Designing a minibinder against a ubiquitin-like domain-containing protein from Blautia

Target sequence: MMGKILITLKVPSVEQKFDVLVPDFLPVKDVIPLMAEAVSELTRMMYVSSGAEVLCRDDPSEIFNGEYTLRDYGVADGEYLFLI

Starting binder sequence: MSEEEKINFLKKVLQQKFEKEMKKIKKAVKKLGTKKAKKKLADELIEELQKNYPKEFDKILNEFLVMMKGKVTKEEGKKLIEKALDLIKEDIVN

Backbone model:
């Protein structure tokens, strides 16, 4: 799938992680709602989006600026990210 | 992560989660003419932010504790958040 990467999304608020396919060409601010929706569905609505989520790299810890894309940050397939 | 790295991480998280509120606080503080008055108002407005969003601050703390995999106690996490808020106040005043 061109323009999508498979990442492992760690979600501390529900203490779970999910393998999600996400677009790497969209600004992070536009990807976060897609991730939150997916997590809500996967947790059968245990996860409730706050609208203020932050996305960051696990190691090394790096908070993503919402105006840039995951491609801009060089996020690779199989990388671990936190939705917090 | 070193203590400094943890504080800077929490600073960035707080700035992003409360972006609108931080902009309003900075705007109000900039209207004052002295550094002493700016510091006093920044302290007051950040204290009010914490009082108005207690669940959000608790969530930030708990998520951070999970991210640290038990290497940071709840009490340590609270102190790190306070230090991050101190850095935010410095940015607002300066």
């Amino acid at each position: 799938m061109m323009g999508k990467i498979l990442i492992t999304l760690k979600v501390p608020s529900v203490e779970q992680k999910f393998d999600v396919l996400v677009p790497d060409f969209l600004p992070v601010k536009d990807v976060i709602p897609l991730m939150a929706e997916a997590v809500s569905e996967l947790t059968r609505m245990m996860y409730v989006s706050s609208g203020a989520e932050v996305l960051c790299r696990d190691d090394p810890s790096e908070i993503f600026n919402g105006e840039y894309t995951l491609r801009d940050y060089g996020v690779a397939d199989g990388e671990y990210l936190f939705l917090i | 992560m070193s203590e400094e790295e943890k504080i800077n991480f929490l600073k960035k998280v707080l700035q992003q989660k409360f972006e609108k509120e931080m902009k309003k606080i900075k705007k109000a503080v900039k209207k004052l003419g002295t550094k002493k008055a700016k510091k006093k108002l920044a302290d007051e407005l950040i204290e009010e932010l914490q009082k108005n969003y207690p669940k959000e601050f608790d969530k930030i703390l708990n998520e951070f504790l999970v991210m640290m995999k038990g290497k940071v106690t709840k009490e340590e996490g609270k102190k790190l958040i306070e230090k991050a808020l101190d850095l935010i106040k410095e940015d607002i005043v300066n």

All structures here are computer models, so every effect on binding is a prediction, not a measurement.

Problem: The starting binder is the first template. What does the swap F9M, in its first helix, do?

Solution: Predicted binding is sharply reduced. Binder F9 rests against target C56, I63 and I84, and with methionine the model finds no reliable binding arrangement. This greasy patch probably suits a broad, rigid ring better than a flexible chain.

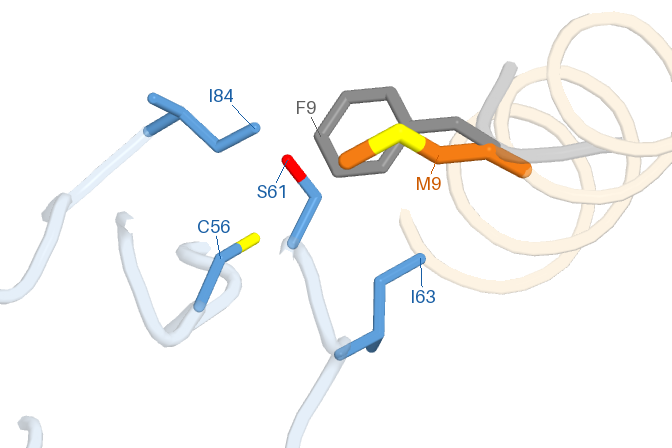
F9M near target C56, S61, I63 and I84, with the old side chain gray, the new one orange and target residues blue. These views use one predicted model apiece and draw its polar contacts as dashes; only those that persist from model to model count as bonds in the text.

Problem: How does M1Q, at the binder's N-terminus, compare with the template?

Solution: Predicted binding is essentially unchanged. Either residue only grazes target S61, so little seems to depend on it. Binder V13 gains a contact with target I63, but the template stays.

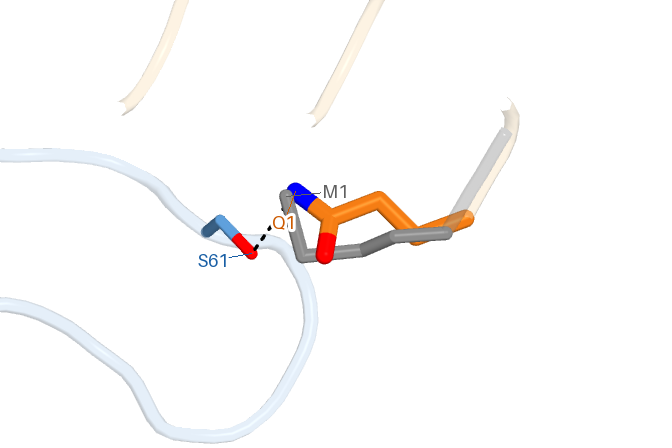
M1Q beside target S61.

Problem: What happens with K17D/E63S, in the binder's first and third helices?

Solution: The pair is expected to reduce affinity greatly, and no dependable pose emerges. Binder K17 hydrogen-bonds to the backbone of target A52 and I84 and touches V54, while binder E63 lies against target P12, S13 and I84. Aspartate cannot replace lysine as a hydrogen-bond donor, and serine has little reach, so either swap could be responsible.

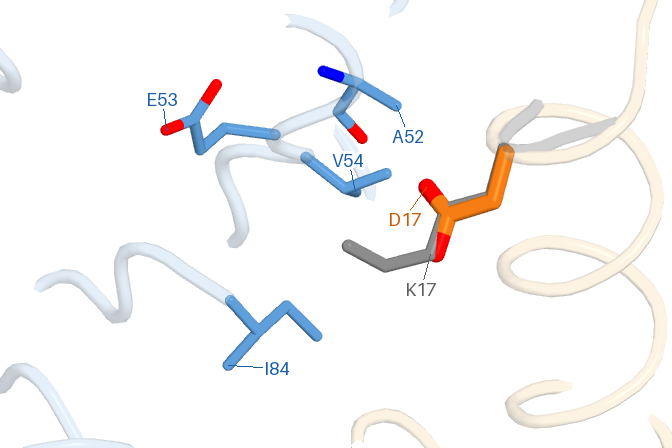
K17D laid onto the template's pose, with target A52, E53, V54 and I84.

Problem: What does E63D do on its own?

Solution: It is expected to enhance affinity. Binder D63 keeps glutamate's contact with target P12 and adds a hydrogen bond to the backbone of S13. The shorter side chain probably places the same negative charge better against this loop. This candidate becomes the template.

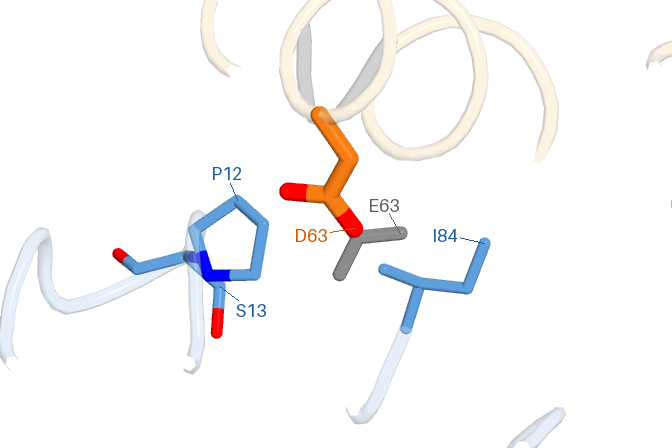
E63D with target P12, S13 and I84.

Problem: How does the candidate F9N/V66D fare?

Solution: Predicted binding falls steeply, and the binder cannot be placed with confidence. In the template, binder F9 covers target C56, S61, I63 and I84, and V66, in the third helix, meets target P12. Both swaps bring polar groups to largely nonpolar surfaces, though their separate costs are unknown.

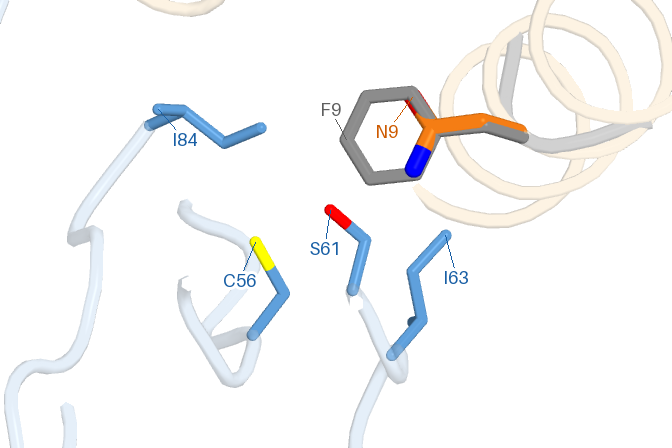
F9N laid onto the template's pose, with target C56, S61, I63 and I84.

Problem: Does E21V, in the binder's first helix, alter predicted binding?

Solution: Predicted binding stays about the same. Neither glutamate nor valine makes lasting contact with the target, which probably explains the tolerance. The swap is not kept.

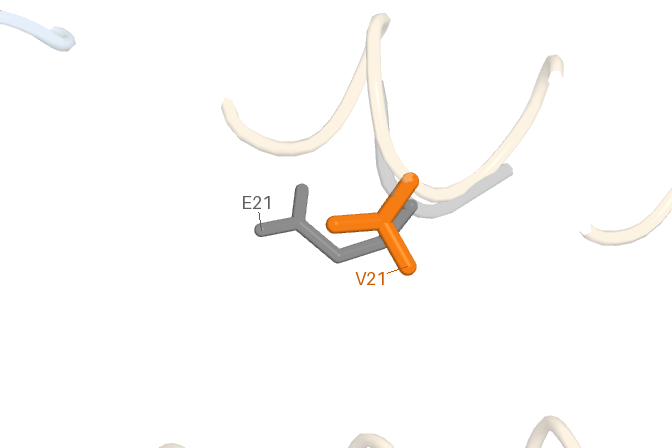
E21V, with no target residue close enough to be drawn.

Problem: What follows from K59E, in the binder's third helix?

Solution: Predicted binding is reduced. Binder K59 brushes target S13 and I84, and glutamate loses even that. Such faint contacts explain little, but the positive charge may matter, since I84 ends the target chain and carries its terminal carboxylate.

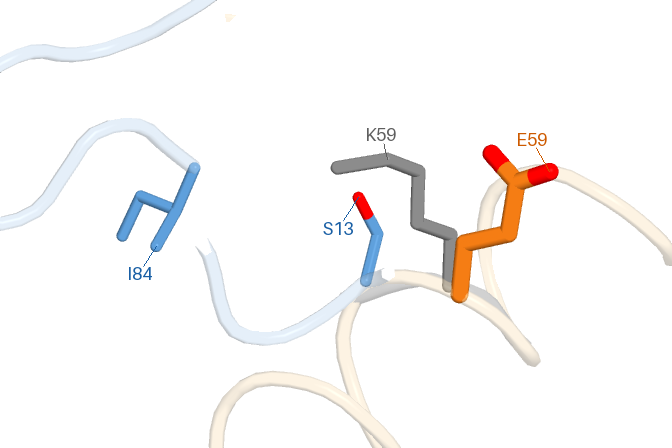
K59E near target S13 and I84.

Problem: What is the effect of D63R?

Solution: A large drop in affinity is expected, with no trustworthy model of the complex. Binder D63 touches target P12 and hydrogen-bonds to the S13 backbone. Arginine is much longer, oppositely charged and a poor acceptor, so it probably cannot fill that role.

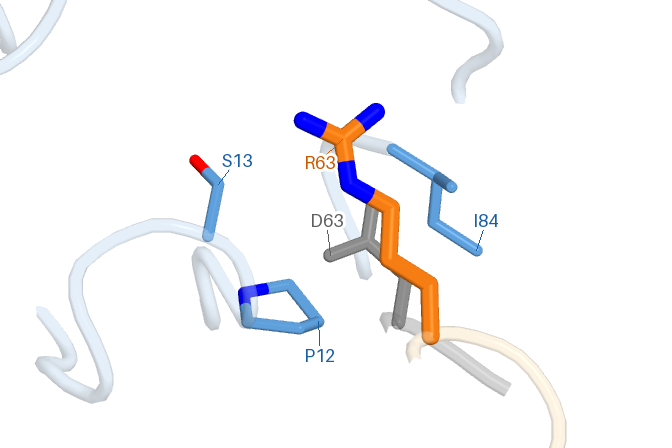
D63R with target P12, S13 and I84.

Problem: How does Q16P, in the binder's first helix, turn out?

Solution: Predicted binding is greatly reduced. Proline still touches target V54, as glutamine does, but neighboring binder K17 loses its own contact with V54. Proline lacks the backbone NH that a helix needs and may distort this stretch.

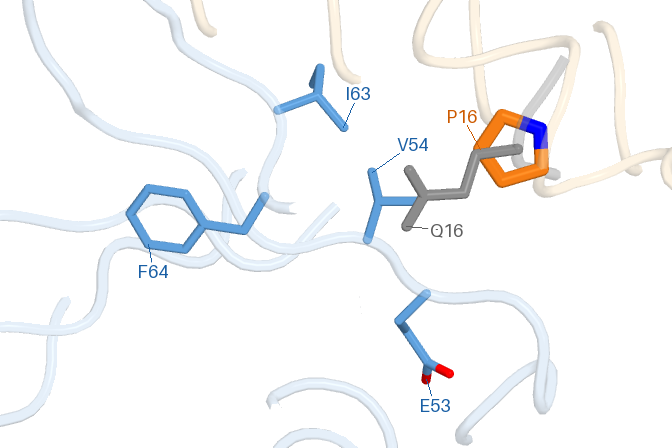
Q16P with target E53, V54, I63 and F64.

Problem: What does F9I/D63W do?

Solution: This candidate is expected to reduce affinity sharply, and its placement is uncertain. It removes both the binder's ring from target C56, S61, I63 and I84 and its acid from the P12 and S13 loop. Isoleucine may cover too little and tryptophan may crowd the loop, but the effects cannot be separated.

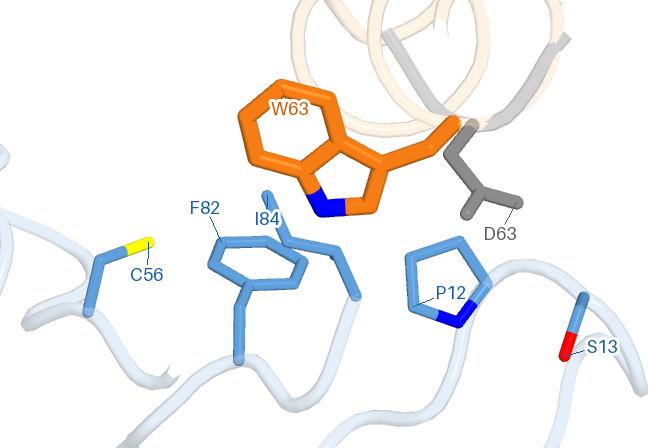
D63W laid onto the template's pose, with target P12, S13, C56, F82 and I84.

Problem: What comes of M67Q, in the binder's third helix?

Solution: Predicted binding is much weaker. Glutamine reaches target F82 and I84 just as methionine does, but binder D63 loses its hydrogen bond to target S13. A polar amide probably sits poorly on these hydrophobic strand residues, even though the contacts persist.

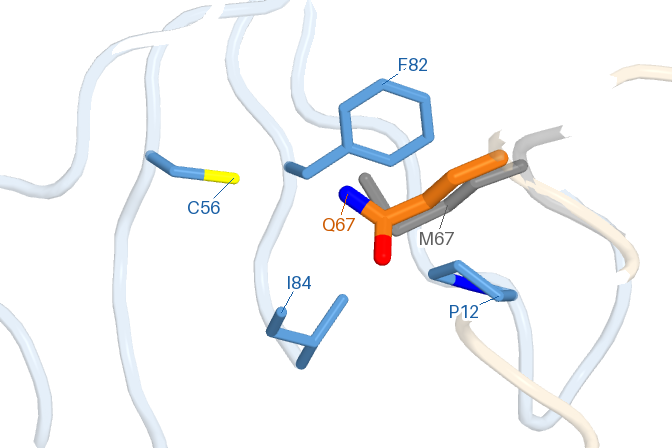
M67Q with target P12, C56, F82 and I84.

Problem: How does Q16H/K17R compare with the template?

Solution: Predicted binding is heavily reduced. Binder H16 keeps the contact with target V54 and adds a hydrogen bond to the E53 backbone. Binder R17 retains the bond to target A52 but loses the I84 bond and the V54 contact. Arginine may bridge the two backbone sites less well than lysine, although histidine could share the cost.

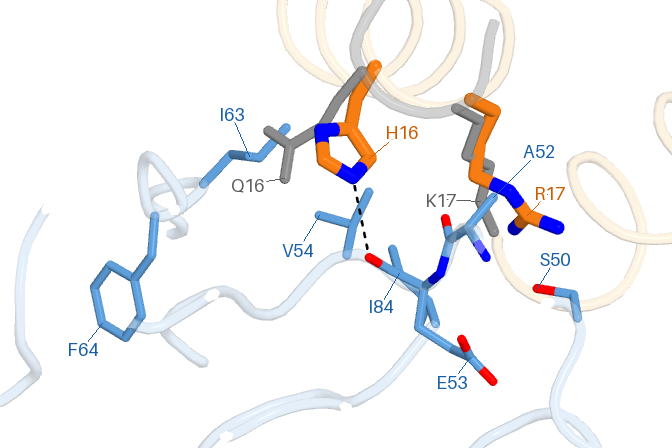
Q16H/K17R with target S50, A52, E53, V54, I63, F64 and I84.

Problem: What happens with K59L/D63A?

Solution: The pair is expected to reduce affinity. Binder L59 sits more closely against target S13 and I84, while A63 touches P12 and I84 without aspartate's hydrogen bond. Binder M67 gains target C56, but M67 and F9 both lose target I84, and binder V66 loses P12. The new nonpolar contacts apparently do not offset the losses.

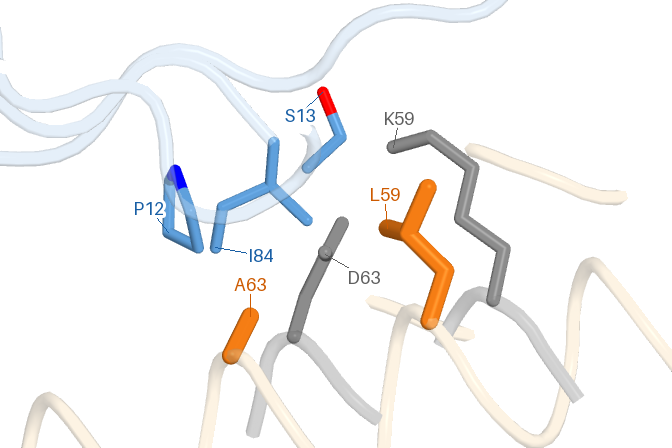
K59L/D63A with target P12, S13 and I84.

Problem: What does F9I/K12D do in the binder's first helix?

Solution: Predicted binding drops sharply, leaving no convincing pose. Binder F9 and K12 both lean on target I63, and F9 also covers C56, S61 and I84. Smaller side chains may leave this patch exposed, though neither swap is tested alone.

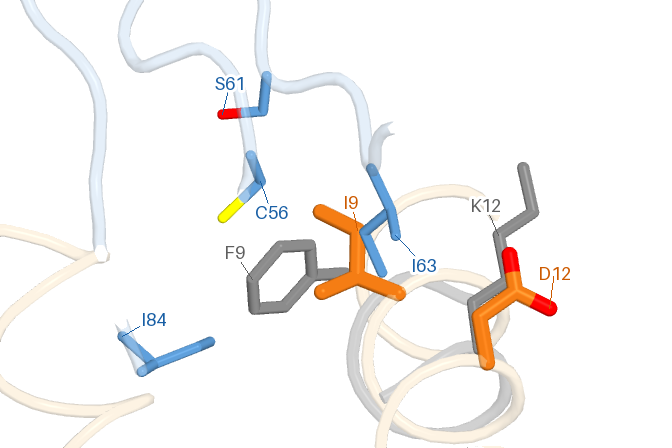
F9I/K12D with target C56, S61, I63 and I84.

Problem: How does I60T/M67I, in the binder's third helix, fare?

Solution: Predicted binding is improved. Binder I67 keeps methionine's contacts with target F82 and I84 and adds P12, while position 60 has no persistent target contact before or after. Binder V13 gains target I84, and binder E56 now touches A52 and hydrogen-bonds to S50, although F9 leaves target S61. Branched isoleucine may seat the helix better, but I60T could contribute indirectly. Both swaps enter the template.

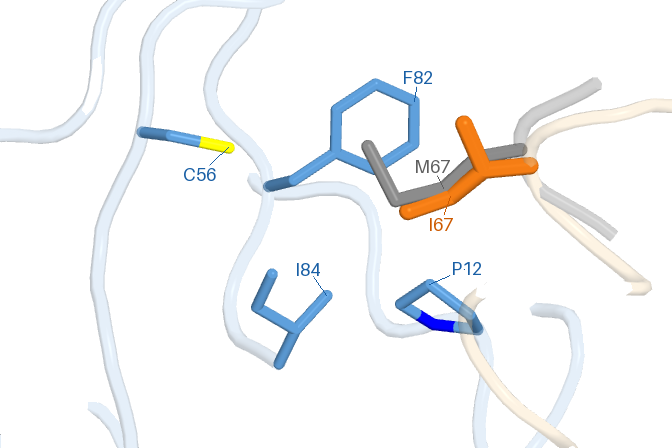
M67I with target P12, C56, F82 and I84.

Problem: What is the result of K17E/E56D?

Solution: Affinity is expected to fall greatly, and the model settles on no reliable pose. Glutamate cannot donate binder K17's hydrogen bonds to the backbone of target A52 and I84. Aspartate may also be too short to keep binder E56's bond to target S50. Either change could matter.

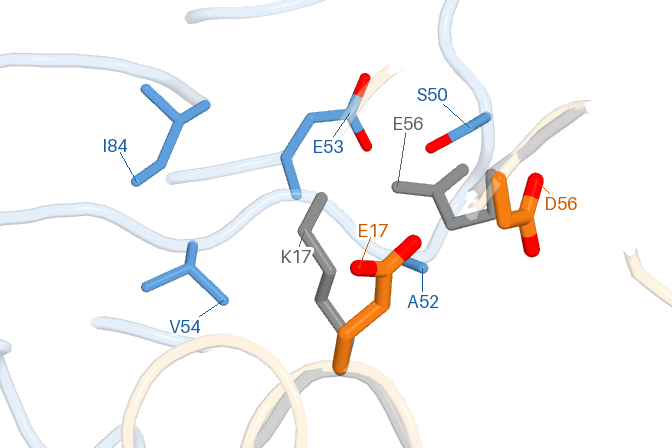
K17E/E56D laid onto the template's pose, with target S50, A52, E53, V54 and I84.

Problem: What does K59L do alone in the current template?

Solution: Predicted binding is strongly reduced. Binder K59 lightly touches target S13, Y47, E53 and I84, whereas leucine grazes only S13. Binder E56 loses target S50 and A52, and D63 no longer rests closely against S13. As with K59E, the lost positive charge may count for more than the light contacts suggest.

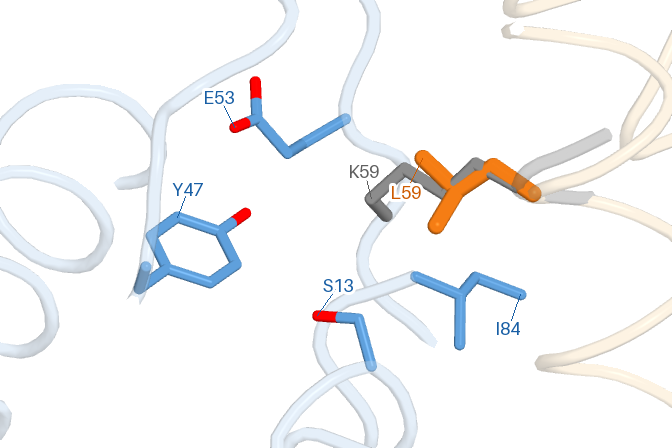
K59L with target S13, Y47, E53 and I84.

Problem: What is the effect of K17F?

Solution: It is expected to reduce affinity by a large margin. The ring touches target A52 and I84 but cannot make lysine's hydrogen bonds to their backbone. Binder Q16 trades its bond to target F64 for one to E53, binder E56 loses its bond to S50, and V13 loses target I84. Binder K69 gains a salt bridge and a backbone hydrogen bond with target D58, apparently too little to compensate.

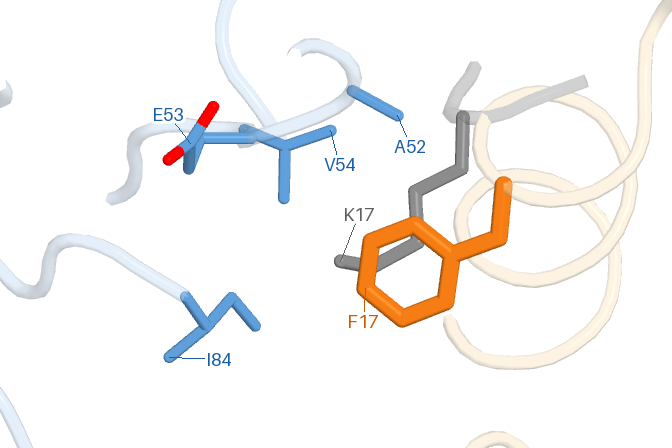
K17F with target A52, E53, V54 and I84.

The best design carries I60T/E63D/M67I. Its interface is modeled with confidence, and its predicted binding is greatly improved over the starting binder.

Final binder sequence: MSEEEKINFLKKVLQQKFEKEMKKIKKAVKKLGTKKAKKKLADELIEELQKNYPKEFDKTLNDFLVIMKGKVTKEEGKKLIEKALDLIKEDIVN

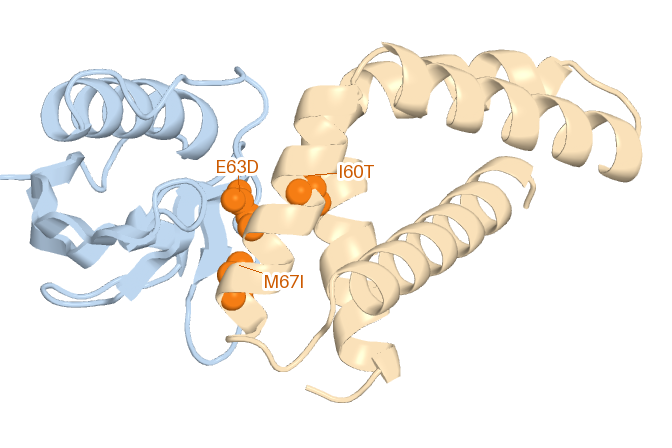
The final complex, with the target pale blue, the binder pale orange and side chains that differ from the start as orange spheres.

The predictions favor a binder that covers the target's hydrophobic residues and hydrogen-bonds to the backbone around them. In the binder's first helix, they favor phenylalanine at 9 against target C56, I63 and I84, and lysine at 17 bonded to target A52 and I84. Binder K12, V13 and Q16 complete the cover over target V54 and I63, with Q16 also bonding to the F64 backbone.

In the binder's third helix, they favor a short acid at 63 for the backbone of target S13, and a hydrophobic residue at 67 for target P12, F82 and I84, best seen as isoleucine alongside T60. Lysine is preferred at 59 despite its light contacts. Binder E56 bonds to target S50 and V66 meets target P12 and E15, though neither is tested alone. Binder positions 1 and 21 tolerate the swaps tried.

The predictions argue against giving up the ring at binder position 9, losing the lysine at 17 or 59, or placing proline at 16, arginine at 63 or a polar amide at 67.